How do you cover a protein surface where greasy methionines and leucines sit among glutamates, glutamines and histidines? Burying hydrocarbon is generally favorable, but taking water away from polar groups has a price, and a binder at this largely helical site had to settle both accounts. The target was the ATP-dependent Clp protease adapter protein ClpS from Leptothrix cholodnii.

Here is its sequence: MSDQKPNTPNVPAPPDDGQGAVIAEKQLQRVEPPRVYQVVMLNDDFTPMEFVVMVLQQFFRHDLEAATQIMLKIHHEGRAVCGVYTQDVAATKVEMVQAAARRAGHPLQCTMEVA

And here is the starting design, a 64-residue minibinder: LTYDEQMEVLREEMAPISRRAARLGNEFERLGDPGIFRQLFAALKEFFAVLARYEAVERAKAAQ

Computed backbone of the complex, before any changes:
């Protein structure tokens, strides 16, 4: 049935305790902050350094100096964090990097993990 | 030069820069020297400058 109650501009009374309080109760439930994920790039012996740097600039918006330092960290330590994002953005970043690497014929591995 | 010939010249220019960057990267892995990092950074900057010229010629060819 349609809601026919007129709106009053003063203080909105809470809806009655029956079904009308549902929104207020949902707002009082515990809300966890959105989890953030770090996107991690893994070293391999076959992906060219310039490709890794290009990916870091293009998909993670690092400038050339930062991208070079992250690339060297990947090379030296086996892995490095490329950026930190919400889950859906991190997943999109991983997919874009993997697609670009495969299109270019490189075995570059990229993953995400809870930060 | 034709667009294809221009692109080939630019690829030939990029090849030694890429090899130098790879050598400098291997040296940095062994030595960790900040001077080697600066040389690697300069080599990558050169590489991407030449690549930008290559991409401009590629766009000009596609517009013909």
């Amino acid at each position: 049935m349609s809601d026919q109650k007129p709106n009053t501009p003063n203080v909105p009374a809470p809806p009655d305790d029956g079904q009308g309080a549902v929104i207020a109760e949902k707002q009082l439930q515990r809300v966890e902050p959105p989890r953030v994920y770090q996107v991690v790039m893994l070293n391999d012996d076959f992906t060219p350094m310039e490709f890794v740097v290009m990916v870091l600039q293009q998909f993670f918006r690092h400038d050339l100096e930062a991208a070079t330092q992250i690339m060297l960290k990947i090379h030296h330590e086996g892995r490095a964090v490329c950026g930190v994002y919400t889950q859906d953005v991190a997943a999109t970043k991983v997919e874009m990097v993997q697609a670009a690497a495969r299109r270019a014929g490189h075995p570059l591995q990229c993953t995400m993990e809870v930060a | 030069l034709t667009y294809d010939e221009q692109m080939e010249v630019l690829r030939e220019e990029m090849a030694p820069i890429s090899r130098r960057a790879a050598r400098l990267g291997n040296e940095f892995e062994r030595l960790g020297d900040p001077g080697i990092f600066r040389q690697l950074f300069a080599a990558l900057k050169e590489f991407f400058a030449v690549l930008a010229r290559y991409e401009a010629v590629e766009r000009a060819k596609a517009a013909q």

All the structures and binding effects were predicted by a model, so experiments might tell a different story. Each mutant was made from the best binder so far, which I'll call the reference, and compared with it.

Let's begin in the binder's first helix with F28→Y, which was predicted to bind worse. The mutation added a hydroxyl to an aromatic ring. Neither the start nor the mutant could be placed reliably on the target, so I can't give you a structural reason.

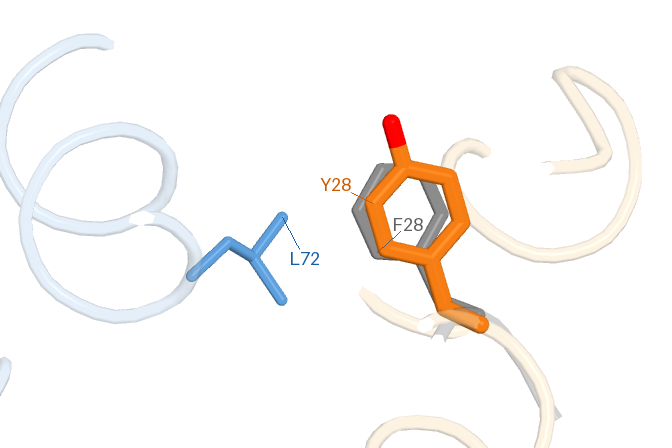
F28→Y beside target L72, with the old side chain in gray, the new one in orange and the target in blue. Throughout, dashed lines are the polar contacts of just the one model drawn; a bond that most other predictions lack is treated as absent in the text.

With F47→N, in the second helix, the modelled interaction got weaker. A large hydrophobic ring became a small polar amide, which may have removed useful surface, but the binding geometry remained uncertain.

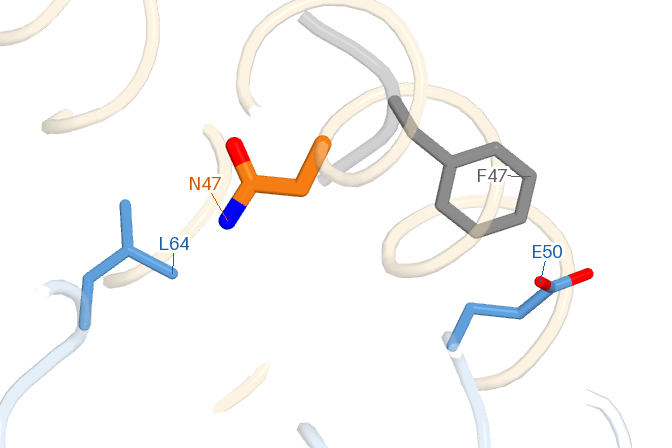
F47→N with target E50 and L64.

S18→E, in the first helix, weakened the modelled interaction too. Glutamate brought extra length and a negative charge, though without a dependable pose neither could be blamed. The start remained the reference.

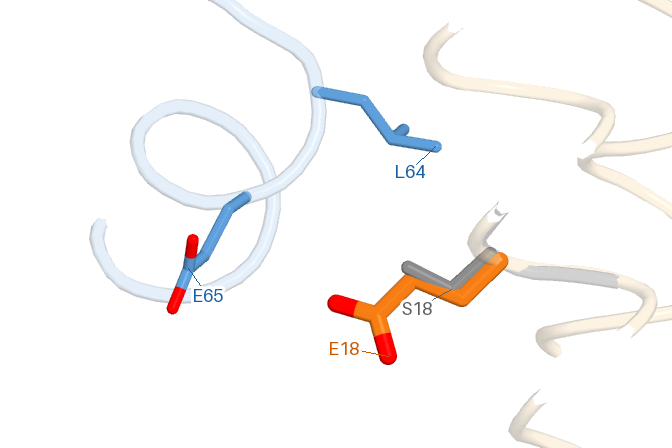
S18→E near target L64 and E65, with the old binder laid onto the new pose.

F41→I, in the second helix, was predicted to bind far better. The binder now took up a well-defined position, with I41 against target L64, E65 and T68. Isoleucine is hydrophobic like phenylalanine but more compact, and it plausibly let the helix settle where the ring had not fitted. This mutant became the reference.

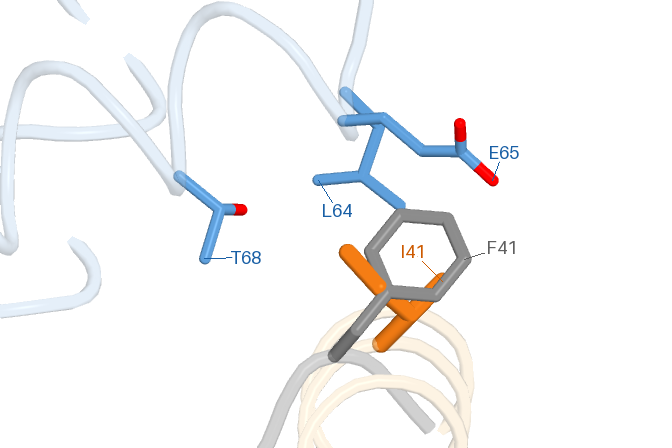
F41→I with target L64, E65 and T68.

F47→R made the modelled interaction weaker. The phenylalanine had rested against target E50. Arginine kept that contact and made a salt bridge of it, while binder N26 gained a hydrogen bond to target H75. Why wasn't that enough? Perhaps pairing the charges did not repay the cost of stripping away their water.

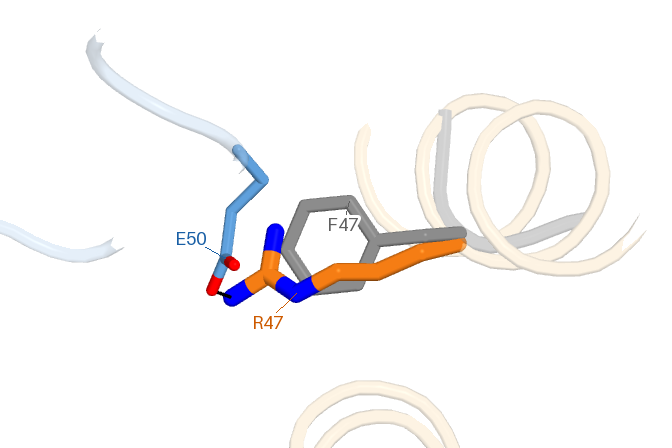
F47→R beside target E50.

G25→W, in the first helix, left predicted binding about the same. Glycine had only grazed target L72, whereas tryptophan spread over target M49, M71, L72 and H75, and binder R38 formed a salt bridge with target E65. However, binder L40 came away from target T68 and L72, and binder L44 from target E50. The big ring apparently traded old packing for new, and it was not kept.

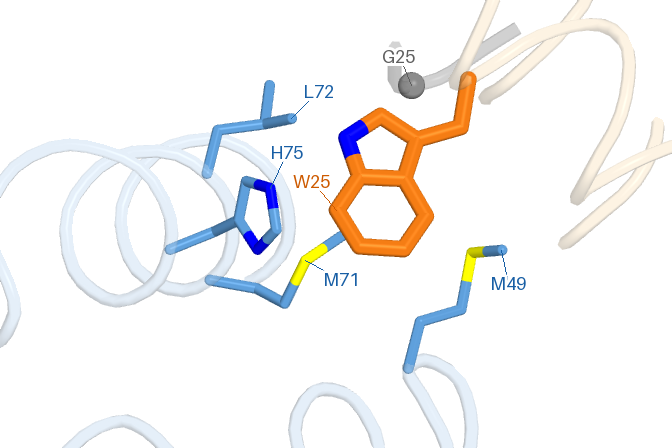
G25→W with target M49, M71, L72 and H75.

The pair G25→F and F47→D was predicted to bind far worse. The reference's light touch on target L72 and its ring against target E50 gave way to a complex with no trustworthy arrangement. Aspartate beside that glutamate could well be repulsive, but the added bulk at binder position 25 may also have contributed.

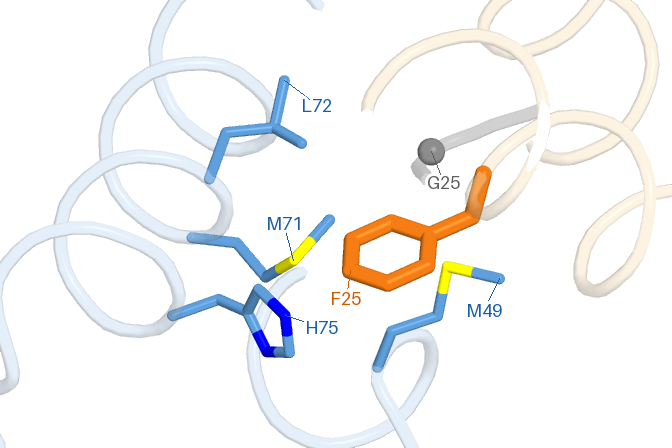
G25→F with target M49, M71, L72 and H75.

For F37→Y, in the second helix, the modelled interaction got weaker. Phenylalanine had lain across target E65, T68, Q69 and L72; tyrosine held on to L72 alone, and binder I41 lost target L64. The hydroxyl may have pushed the ring out of place. Hydrogen bonds appeared from binder N26 to target H75 and from binder E29 to the backbone of target H76, and binder L51 reached target M54, but these did not compensate.

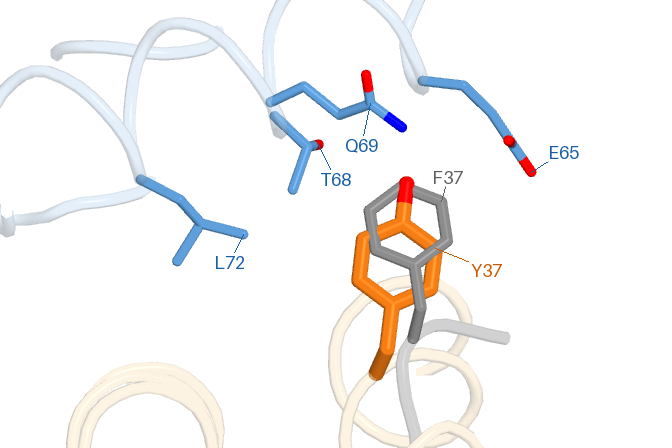
F37→Y with target E65, T68, Q69 and L72.

Combining L44→I and F48→V in the second helix made the modelled interaction much weaker. Leucine had touched target E50, L64 and T68, and phenylalanine had covered target E50, V53, M54 and L64. Afterwards, the binder could not be placed with confidence. Both replacements branch close to the backbone, so lost reach and poorer helix formation are reasonable suspects, though neither mutation can be singled out.

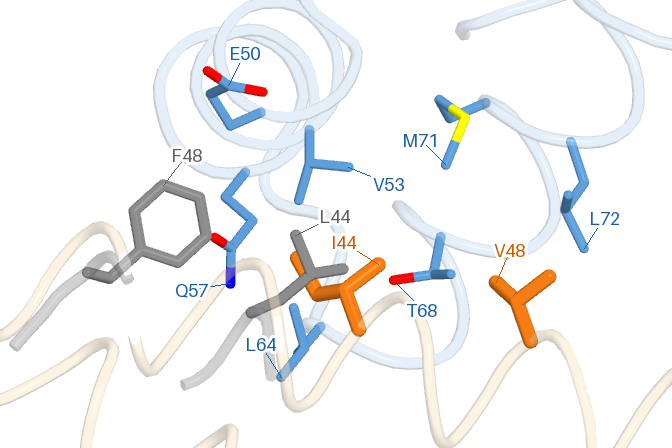
L44→I and F48→V with target residues including E50, V53, L64 and T68.

F28→Y together with L51→H was predicted to bind far better. Binder position 28 leaned on target L72 both before and after. In the second helix, L51 had lacked a steady partner, while histidine met target M54, and a ring against methionine is often a favorable pairing. You might be tempted to credit the histidine, since F28→Y had fared worse alone, but that was in a binder without I41. Both mutations went into the new reference.

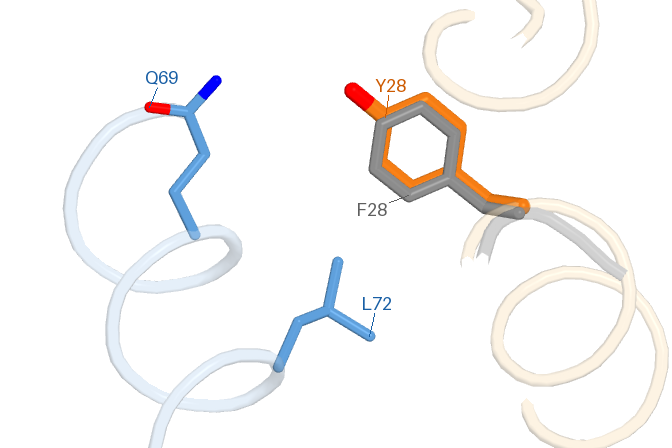
F28→Y with target Q69 and L72.

I41→R weakened the modelled interaction. Arginine still lay against target L64 and E65 and formed a salt bridge with the latter, but it gave up target T68, and binder L44 lost target L64. Even with a hydrogen bond added between binder N26 and target H75, a flexible charged chain seemed a poor exchange for compact hydrophobic packing.

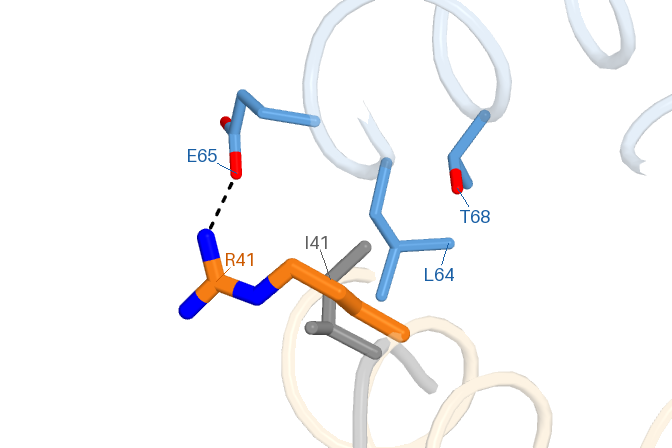
I41→R with target L64, E65 and T68.

The mutant carrying F48→L and H51→E was predicted to bind much worse. In the reference, both rings had touched target M54, with F48 also covering target E50 and V53. The mutant had no reliable pose. Shrinking one side chain and charging the other probably undermined this end of the interface, in proportions we can't separate.

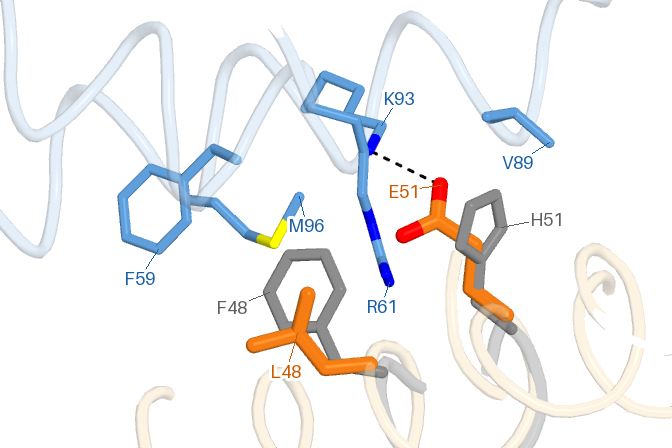
F48→L and H51→E with target F59, R61, V89, K93 and M96, the old binder superimposed on the new pose.

With E29→N and F37→N, one in each helix, the modelled interaction became far weaker. Binder E29 had rested on target H75; asparagine hydrogen-bonded to it and also touched target H76. At binder position 37, the ring's broad coverage of target E65, T68, Q69 and L72 gave way to a hydrogen bond with Q69. Binder N26 also bonded to target H75, but binder I41 lost target E65 and binder L44 lost target L64. I suspect the missing ring, although the paired change leaves that open.

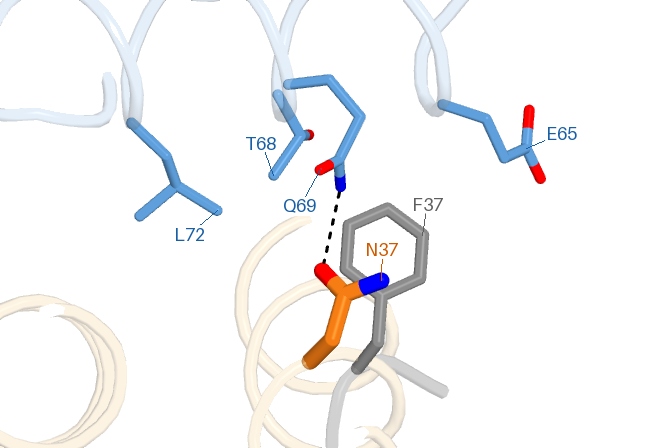
F37→N with target E65, T68, Q69 and L72.

F48→V on its own was predicted to bind far worse. Where phenylalanine had covered target E50, V53 and M54, valine merely brushed target M54 and Q57. Binder I41 and L44 lost target E65 and L64, respectively, while binder Y28 met target P12 and binder E29 met target T8 and V11. Those new partners near the target's N-terminus suggested that the whole binder had shifted without its aromatic anchor.

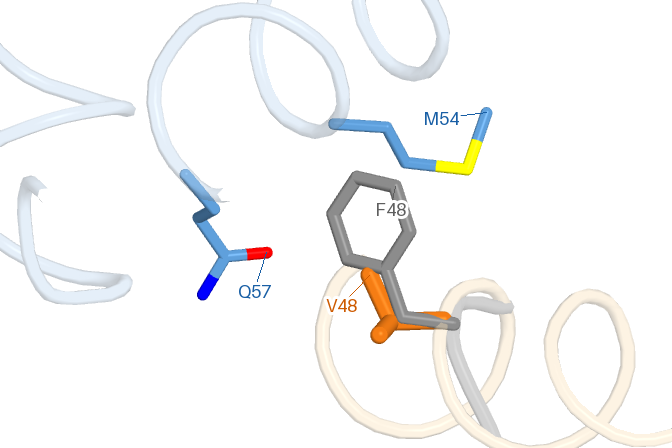
F48→V near target M54 and Q57, with the old binder overlaid on the new pose.

E29→L made the modelled interaction stronger. Glutamate had contacted only target H75, whereas leucine nestled against target L72, H75 and H76. Histidine rings offer flat faces as well as polar edges, so a leucine could plausibly use those faces and the neighboring hydrocarbon without burying a charge. This mutant took over as the reference.

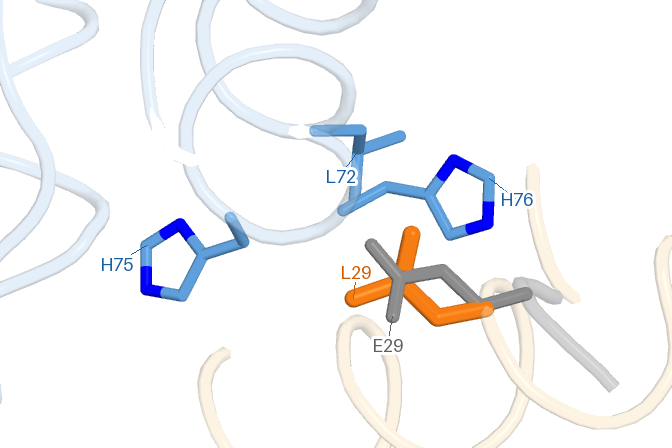
E29→L with target L72, H75 and H76.

After F37→W, the modelled interaction was essentially unchanged. Tryptophan kept target T68, Q69 and L72 and added E65. Binder F48 picked up target L64 and binder H51 regained target M54, but binder L40 lost target L72. There seemed to be room for a larger ring without any net reward, so phenylalanine stayed.

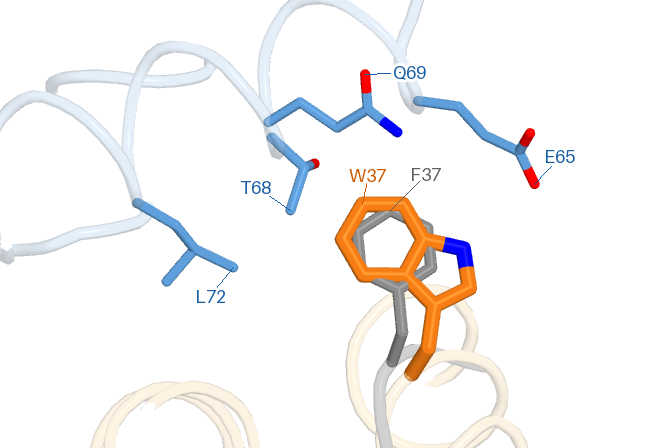
F37→W with target E65, T68, Q69 and L72.

L44→F was predicted to bind about as well as the reference. The ring retained leucine's partners, target E50, L64 and T68, and extended to target M49, V53 and M71. The contacts don't explain why wider coverage brought no gain. Leucine was retained.

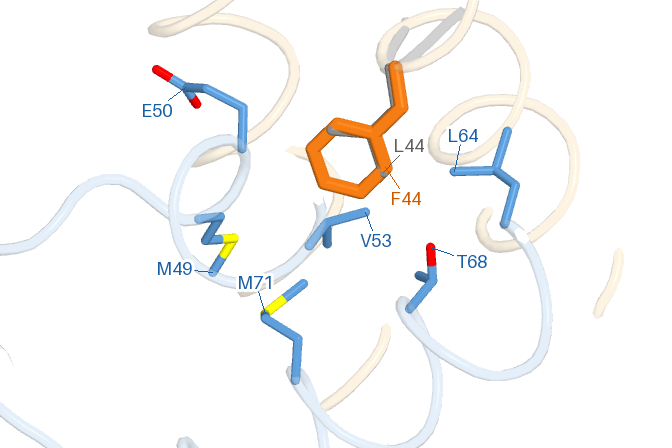
L44→F with target M49, E50, V53, L64, T68 and M71.

Q39→E, in the second helix, made no real difference to predicted binding. Neither side chain had a lasting contact with the target, so the new charge presumably stayed in water. The reference stood.

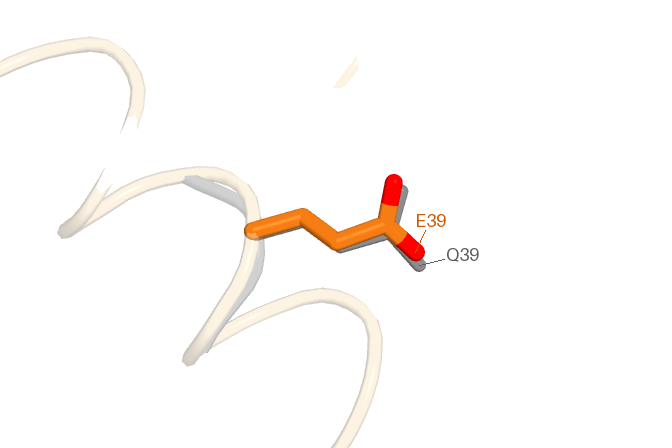
Q39→E, with no target residue close enough to be drawn.

With I41→L and K45→L, a helical turn apart, the modelled interaction held about level. Binder position 41 kept target L64 and T68 but let go of E65, and leucine at binder position 45 touched target L64, as lysine had. Elsewhere, binder R38 formed a salt bridge with target E65, and binder L44 and H51 reached target V53 and M54, respectively. This looked like an equivalent way of packing the same surface, and it was not carried forward.

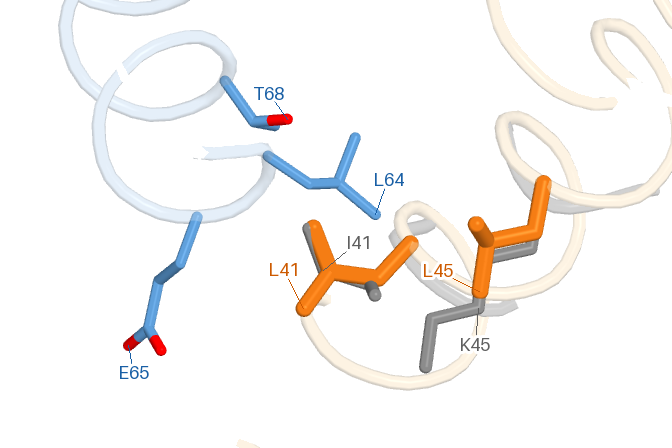
I41→L and K45→L with target L64, E65 and T68.

The best design overall therefore carried F41→I, F28→Y, L51→H and E29→L. It was predicted to bind far better than the start, with a confidently modelled interface.

Here is its sequence: LTYDEQMEVLREEMAPISRRAARLGNEYLRLGDPGIFRQLIAALKEFFAVHARYEAVERAKAAQ

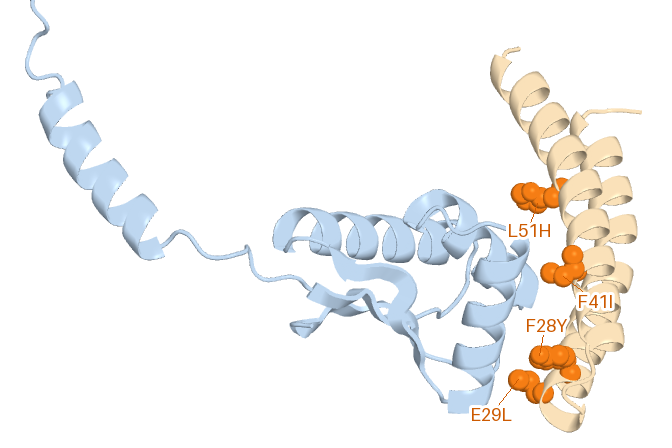
The whole final complex, with the target in pale blue, the binder in pale orange and the side chains that differ from the start as orange spheres.

So what did this target want? The predictions favored a largely hydrophobic face on the binder's second helix. Position 41 suited a compact aliphatic side chain against target L64 and T68: isoleucine, or leucine when accompanied by K45→L. Position 37 suited phenylalanine or tryptophan over target T68, Q69 and L72, and position 44 took leucine or phenylalanine. Phenylalanine did best among the residues tried at binder position 47, against target E50, and at position 48, over target E50, V53 and M54. Binder L40 and K45 completed that face.

On the first helix, the predictions favored leucine at position 29, against target L72, H75 and H76, and serine over glutamate at position 18, which in the final model hydrogen-bonded to target E50. Binder Y28 and H51 were favored as a pair, although the histidine's contact with target M54 came and went and was absent from the final model.

They argued against shrinking binder F48, putting tyrosine at position 37, or replacing I41 or F47 with arginine to pair with the target's glutamates. Extra bulk at binder positions 25, 37 and 44 bought no predicted gain. In these models, new hydrogen bonds and salt bridges did not make up for giving away a well-fitted hydrophobic side chain.